# An antibody Fv against an Mrr-like N-terminal domain

The target was the restriction system protein Mrr-like N-terminal domain-containing protein from candidate division MSBL1.

Target sequence: MHVASPNEYKEFRNTIKEVLSSAEEPMTWTEIKKKAKLKQKVPNNVWVRKMEKDIGLVRERSPKGTIWRLE

Starting Fv, with heavy (H:) and light (L:) chains each numbered sequentially: VH: QVQLPESGPRLVKPSETLSLTCSVSGESISTSGITWTWIRQHPGKGLEWIGNINYTGRTHYSPSLKTRLTISIDTSKNQFYLRLNSATAADTAVYYCAREDIQDDEDRDSYRFTDVWGQGTTVTVSS VL: DIVMTQSPLSLPVTPGEPASISCRSSQSVLSSDGNYNLDWYLQKPGQSPQLLIYLASNRYSGVPDRFSGSGSGTYFTLKISRVEAEDVGVYYCMQRWGYTTTFGQGTKVEIK

This is the structural model for those sequences.
Amino acid sequence: MHVASPNEYKEFRNTIKEVLSSAEEPMTWTEIKKKAKLKQKVPNNVWVRKMEKDIGLVRERSPKGTIWRLE
Amino acid sequence: QVQLPESGPRLVKPSETLSLTCSVSGESISTSGITWTWIRQHPGKGLEWIGNINYTGRTHYSPSLKTRLTISIDTSKNQFYLRLNSATAADTAVYYCAREDIQDDEDRDSYRFTDVWGQGTTVTVSS
Amino acid sequence: DIVMTQSPLSLPVTPGEPASISCRSSQSVLSSDGNYNLDWYLQKPGQSPQLLIYLASNRYSGVPDRFSGSGSGTYFTLKISRVEAEDVGVYYCMQRWGYTTTFGQGTKVEIK
Repeated sequence: MHVASPNEYKEFRNTIKEVLSSAEEPMTWTEIKKKAKLKQKVPNNVWVRKMEKDIGLVRERSPKGTIWRLE
Repeated sequence: QVQLPESGPRLVKPSETLSLTCSVSGESISTSGITWTWIRQHPGKGLEWIGNINYTGRTHYSPSLKTRLTISIDTSKNQFYLRLNSATAADTAVYYCAREDIQDDEDRDSYRFTDVWGQGTTVTVSS
Repeated sequence: DIVMTQSPLSLPVTPGEPASISCRSSQSVLSSDGNYNLDWYLQKPGQSPQLLIYLASNRYSGVPDRFSGSGSGTYFTLKISRVEAEDVGVYYCMQRWGYTTTFGQGTKVEIK
């Protein structure tokens, strides 16, 4: 079983931060996957919860569905 | 476990401000991903969503109540509040505070639902 | 504001029989992520509402499989394949598209 290293989380986190920081509007997970060319089907829940604390990630309702943004 | 007791005056006179407190216990009100919500239920009628607030103070209000409505939060007291100005008899209801959480699922996108409700407090607007 | 209209508003049932409740929204509740933002709640007598179905068709954890949801566009249905005595209460559809939430009027299910 592969155990995620701190570098794998850090790389994912930095990718998400870069994508959201450069976006003109908040993005859905599907939009983030497309822009960052991520292959994972769903967000990693452990990493998402960690990013909420580490980079101020917020997920909230919108007409697009659940959007991601940085506080 | 999370509990959301509501408190405040049970009788409010017409034209006065209806004010309620929700005291969050069992978790921090500053939990990311959570939206704290007010919902009411009128006598003999159904549920009506009032509005919500997150820990940063961002709110969304029911359009029908927006002009009279203020929802606020005090993270140091682990409480959030409802103020409804210019009360009328139509504001008589059971008021619930509630938690709207986000659930991540490996097989589908994230979804939101209201999973914890307070016990409700009855507020009567009458002279 | 999105108006949710339930039918019927009162539904007397005999245990063991099926039940069906419909909900119509005044506009689409489809978000661009492809999900219908329509949930079903049950409020049993003397209790707070509990979630049954989310995103039109998904059963919440612990909800018996006799409950099912379906629909698309602006028309949605909750079905109970065989009603049990514990299923009595008021059923609400609820939309949460965008930033606000609207409940239907409720359907009171009771044993006749």

All structures and effects on binding described here came from computation, not measurement, and are presumably reasonable guesses.

## The heavy-chain flank and CDR-L3

The first candidate combined H:S32D in CDR-H1 with H:R58Y in CDR-H2, and predicted binding was reduced. H:S32 had rested against target E52 and hydrogen-bonded to the backbone of L57 (unprefixed residues are the target's). H:R58 had formed a salt bridge with E60, though close to the like-charged R69. The edited Fv could not be placed reliably. An aspartate beside E52 may have been repelled, but the edits were not separated. The starting design remained the incumbent, the best so far.

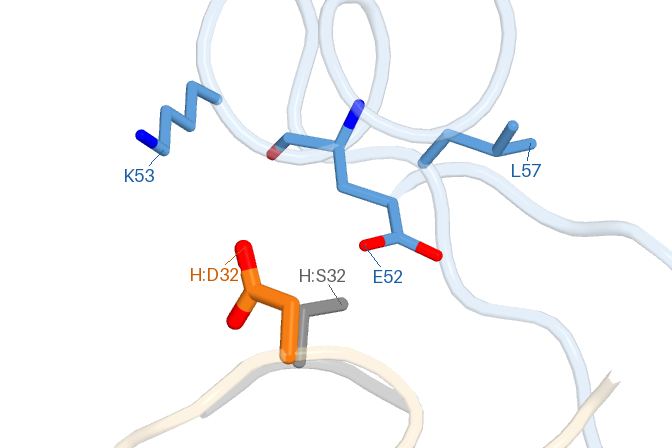
H:S32D near E52, K53 and L57, with the old side chain gray, the new one orange and target residues blue. Dashes in these pictures mark polar contacts in a single prediction; the description keeps to bonds found in a majority of the models.

In CDR-L3, L:Y99W with L:T101Q was computed to be unfavorable. L:Y99 had lain along R61, S62 and P63, where a target strand runs into a loop, and L:T101 had hydrogen-bonded to R61. Both replacements were larger and may have crowded this segment, although the model was too uncertain to show their contacts. Neither was kept.

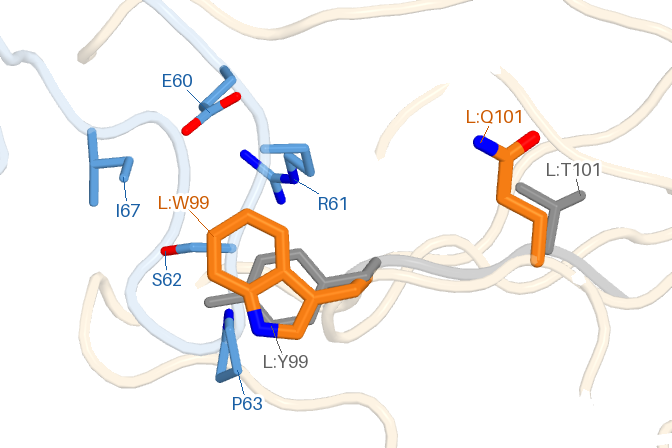
L:Y99W and L:T101Q with target E60, R61, S62, P63 and I67.

## CDR-L1 and the middle of CDR-H3

L:S31A, in CDR-L1, left predicted binding unchanged. Serine and alanine alike only grazed P63, K64 and G65, so the hydroxyl seemed to contribute little. The incumbent stayed.

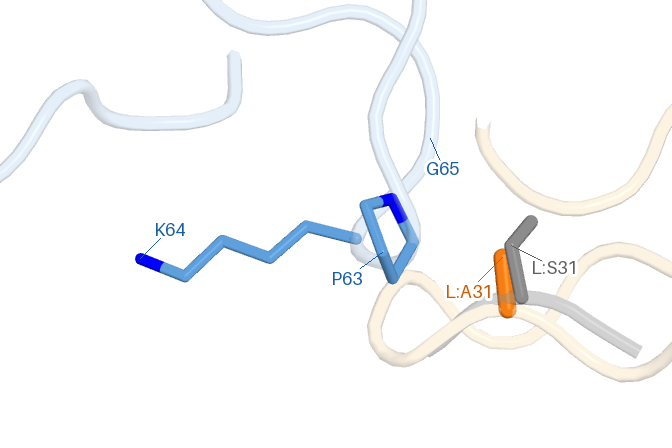
L:S31A beside target P63, K64 and G65.

The CDR-H3 edit H:D105S was predicted to be harmless but brought no gain, and was set aside. The aspartate had only brushed V42, as did the serine, which suggested that the charge had no important partner.

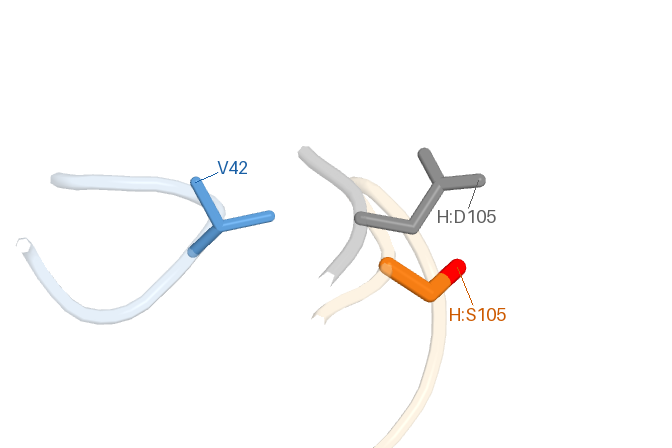
H:D105S near target V42, with the old binder laid onto the new pose.

Predicted binding was reduced when H:D109T in CDR-H3 was paired with L:S31M. H:D109 had been in faint contact with W29 and T30 of a target helix, and L:S31 with the P63–G65 loop. No dependable pose emerged, and such marginal contacts did not explain the loss. Both edits were dropped.

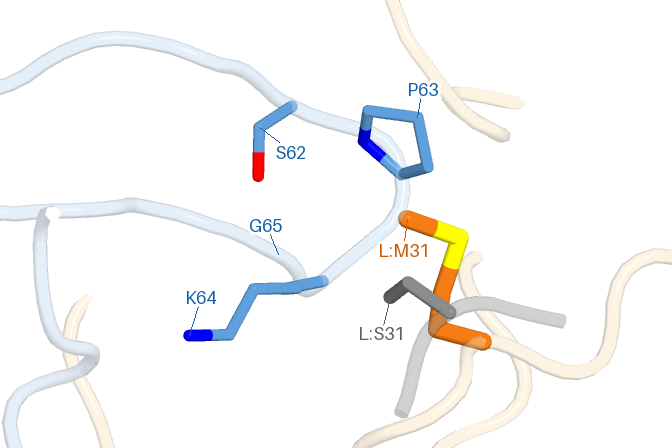
L:S31M with target S62, P63, K64 and G65.

H:R108L in CDR-H3, together with L:S32G in CDR-L1, improved predicted binding. Neither arginine nor leucine at H:108 held a lasting contact with the target. L:S32 had hydrogen-bonded to the backbone of K64, whereas the glycine made backbone-to-backbone bonds with both P63 and K64. Glycine permits backbone angles that other residues resist, which may have let the loops meet more closely, though neither edit was tested alone. Elsewhere, H:Y55 gained packing and a hydrogen bond with E52, H:D104 settled against V42, and H:S32 lost its hold on E52 and L57. This candidate became the incumbent.

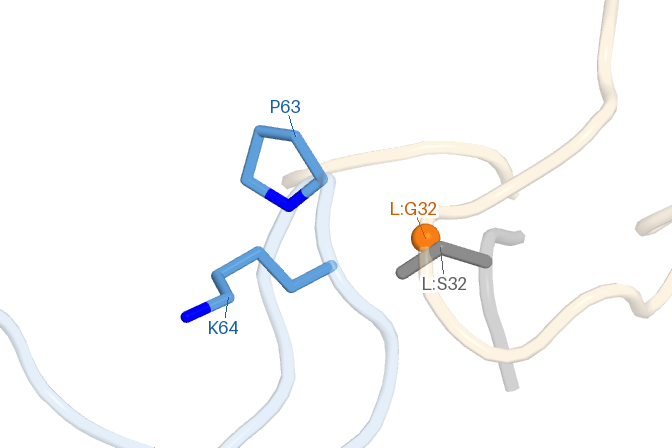
L:S32G beside target P63 and K64.

## Around P63 and the neighboring strand

Next came L:W97Y in CDR-L3, which was predicted to be helpful and was carried forward. Both side chains packed against P63, as aromatic rings often do against proline. The smaller ring may have fitted more comfortably, but the contacts themselves showed no reason for the gain.

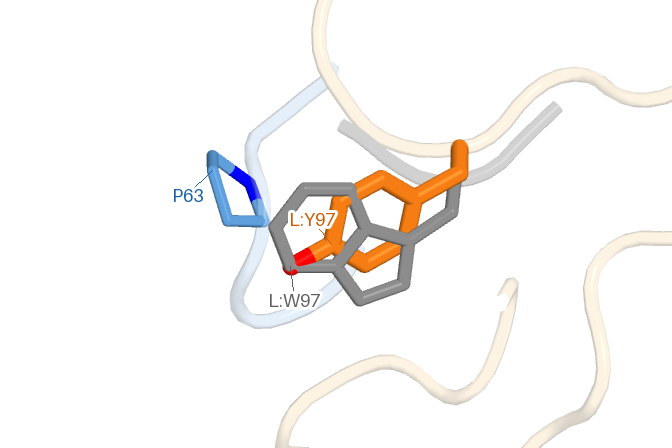
L:W97Y against target P63.

The pairing of H:D109N with L:S31N was computed to be strongly unfavorable. In the incumbent, H:D109 had come to hydrogen-bond with both the side chain and the backbone of T30, and asparagine kept only the side-chain bond. A carboxylate suits the exposed backbone amides near the start of a helix, so its removal was one plausible cause. L:N31, meanwhile, pressed on P63 and G65, which serine had only skimmed. H:D104 lost V42, while H:S32 gained packing on E52 and H:I102 on R59. The blame could not be divided, and the pair was discarded.

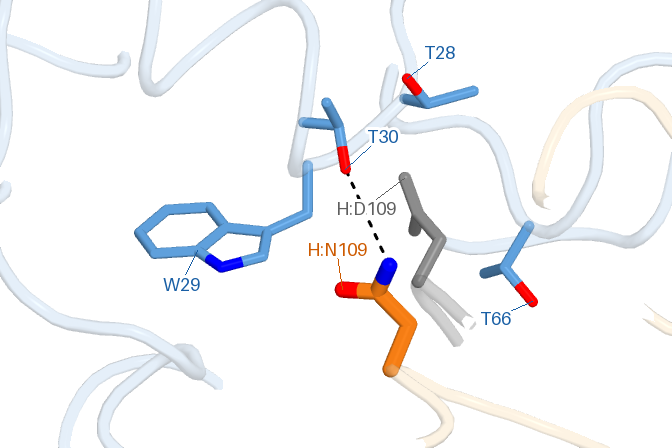
H:D109N with target T28, W29, T30 and T66.

With H:R58P in CDR-H2 and H:R112S in CDR-H3, predicted binding was improved. H:R58 gave up its salt bridge to E60 but also its uneasy closeness to R69, and the proline made only glancing contact with R69 and E71. H:R112 had packed against R61, which the serine scarcely reached. L:R96 now packed on R61, and H:I102 on R59. Removing positive charge from beside the target's arginines may have outweighed the lost salt bridge, although the share of each edit was unknown. Both entered the incumbent.

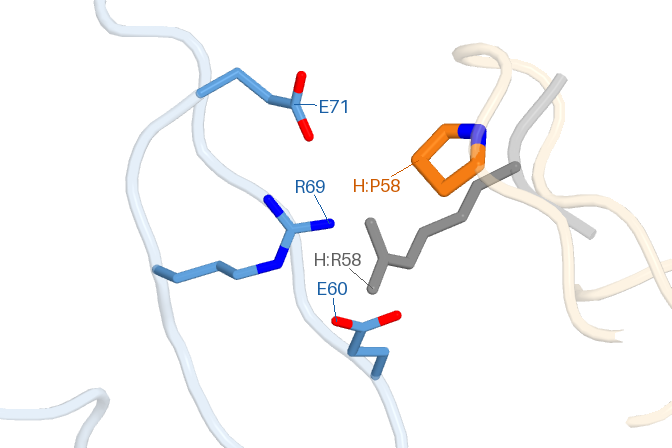
H:R58P with target E60, R69 and E71.

H:S32N in CDR-H1 plus H:S110T in CDR-H3 sharply reduced predicted binding. By then H:S32 packed on R49 and hydrogen-bonded to E52 in the same helix. Asparagine kept the bond and leaned on E52 instead of R49. At H:110, threonine preserved serine's packing and backbone hydrogen bond with T66. Farther off, L:T100 lost its backbone bond to R61. Extra bulk at either site may have shifted the Fv, but these modest contact changes hardly accounted for so large a loss. Both serines were retained.

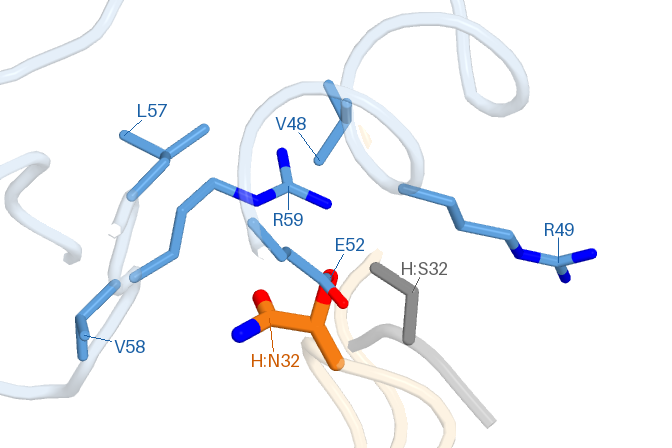
H:S32N among target V48, R49, E52, L57, V58 and R59.

A candidate carrying L:S31E and L:Y97I was predicted to be very harmful and was rejected. The glutamate packed on P63, which serine had merely brushed, while isoleucine lost the tyrosine's contact with that proline and found no other. The backbone bond from L:R96 to R61, the packing of L:Y99 on R61 and the H:Y55 bond to E52 also disappeared. New packing of H:S32 on E52, H:I102 on T66 and L:D33 on G65 did not compensate. A branched side chain was probably a poor substitute for a flat ring, though the glutamate may also have intruded.

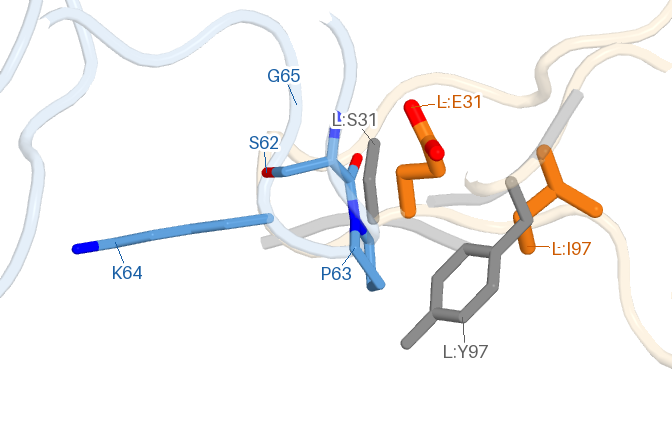
L:S31E and L:Y97I with target S62, P63, K64 and G65.

When L:S31A was tried on this later incumbent, predicted binding was again unchanged, and serine stayed. Alanine skimmed P63, K64 and G65 much as serine had, losing only a faint touch on S62. The position seemed to tolerate small residues, whereas larger ones had appeared only in pairs that fared worse.

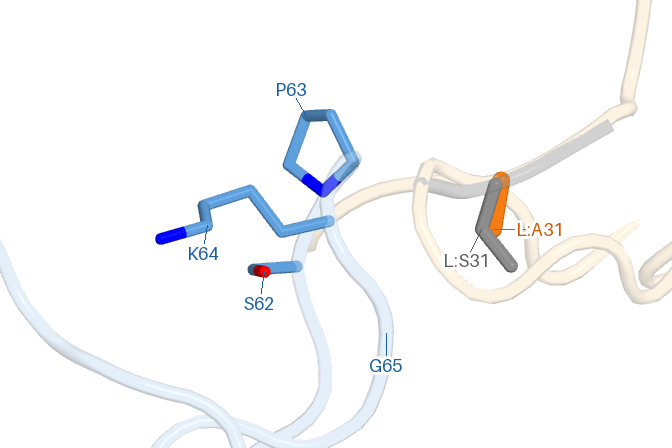
L:S31A beside target S62, P63, K64 and G65.

## The acidic residues of CDR-H3

The single edit H:E100D was computed to be unfavorable and was not adopted. The glutamate had packed against R61 and formed a salt bridge with it. Aspartate, with the same charge but one methylene fewer, made no stable target contact. L:R96 also stopped packing on R61 and was left with its like charge nearby. Reach evidently mattered, perhaps because the glutamate also offset the repulsion between those arginines.

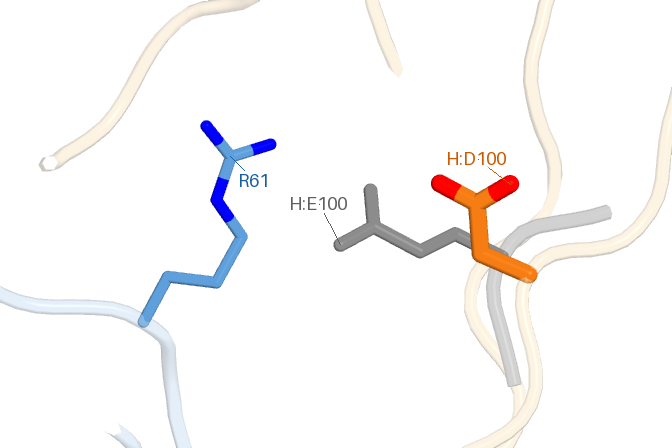
H:E100D near target R61.

The same shortening at another site, H:E106D, left predicted binding unchanged. Glutamate had packed on K41 and formed a salt bridge with it, while aspartate kept the packing and paired with K33 instead. With flexible lysines on offer, one charge partner apparently replaced another. The incumbent was kept.

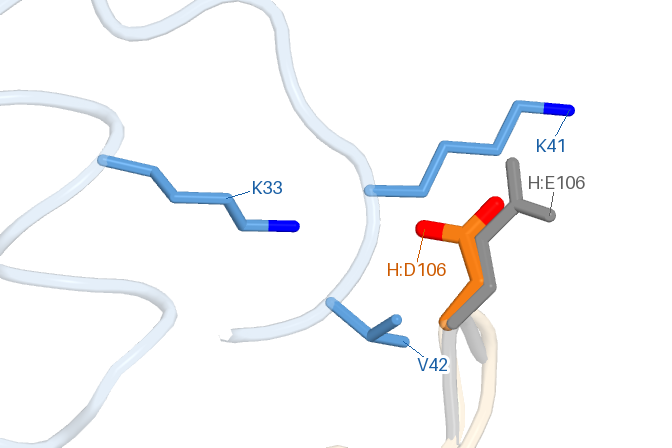
H:E106D with target K33, K41 and V42.

Combining H:E106D with H:F113L, also in CDR-H3, was predicted to be helpful. Here H:D106 packed on K41 without a salt bridge, and neither phenylalanine nor leucine at H:113 engaged the target consistently. H:S112 gained packing on R61, while L:G98 lost its backbone bond to it. Since H:E106D alone had been neutral, the gain pointed to H:F113L, by itself or in combination, perhaps through an effect on the loop's shape. Both edits were kept.

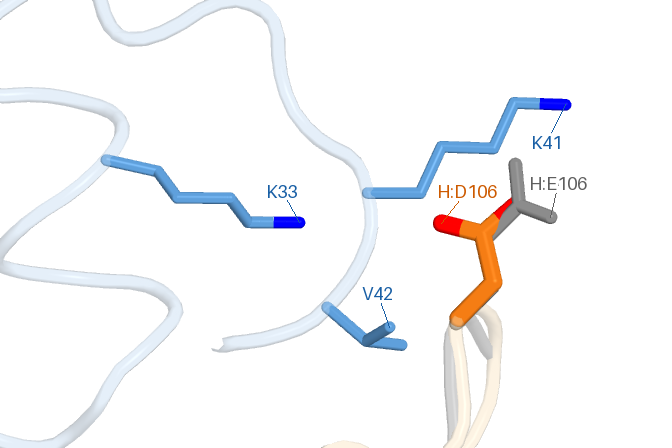
H:E106D, made alongside H:F113L, with target K33, K41 and V42.

## The interface as a whole

That candidate was the best overall, with a confidently modelled interface and predicted binding greatly improved over the start. It carried H:R58P, H:E106D, H:R108L, H:R112S, H:F113L, L:S32G and L:W97Y.

Final Fv: VH: QVQLPESGPRLVKPSETLSLTCSVSGESISTSGITWTWIRQHPGKGLEWIGNINYTGPTHYSPSLKTRLTISIDTSKNQFYLRLNSATAADTAVYYCAREDIQDDDDLDSYSLTDVWGQGTTVTVSS VL: DIVMTQSPLSLPVTPGEPASISCRSSQSVLSGDGNYNLDWYLQKPGQSPQLLIYLASNRYSGVPDRFSGSGSGTYFTLKISRVEAEDVGVYYCMQRYGYTTTFGQGTKVEIK

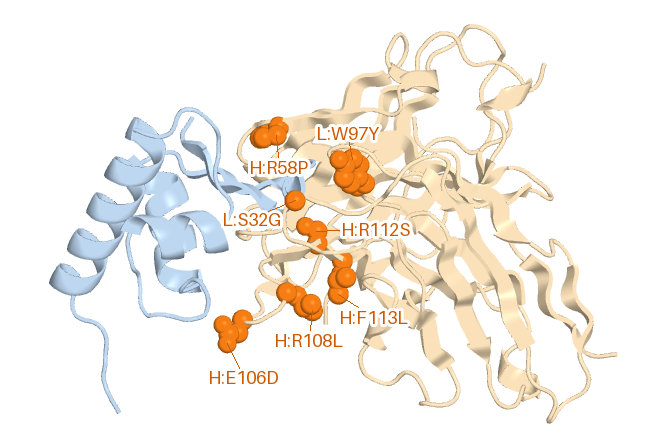
The final complex, with the target pale blue, the binder pale orange and side chains that differ from the start as orange spheres.

The predictions favored a binder centered on the target's R59–K64 segment. R61 called for an acid with glutamate's reach at H:100, supported by hydrogen bonds from L:R96, L:T100 and L:T101. P63 was best served by aromatic rings, with tyrosine preferred to tryptophan at L:97 and retained at L:99. The backbone of P63 and K64 paired with glycine at L:32, and K64 also with L:D33, while R59 took packing from H:I102 and a salt bridge from H:D104.

Around that center, the favored design kept aspartate at H:109 for T30, serine at H:110 for T66, and the hydroxyls of H:S32 and H:Y55 for E52. H:P58 packed on V58, and H:H60 hydrogen-bonded to E60. H:105 tolerated serine, and H:106 accepted either acid.

The clearest change to avoid was shortening H:E100. On the weaker evidence of paired edits, the predictions also argued against keeping arginines at H:58 and H:112 beside the target's own, losing the ring at L:97, neutralizing H:D109, and enlarging L:S31, L:Y99, L:T101, H:S32 or H:S110.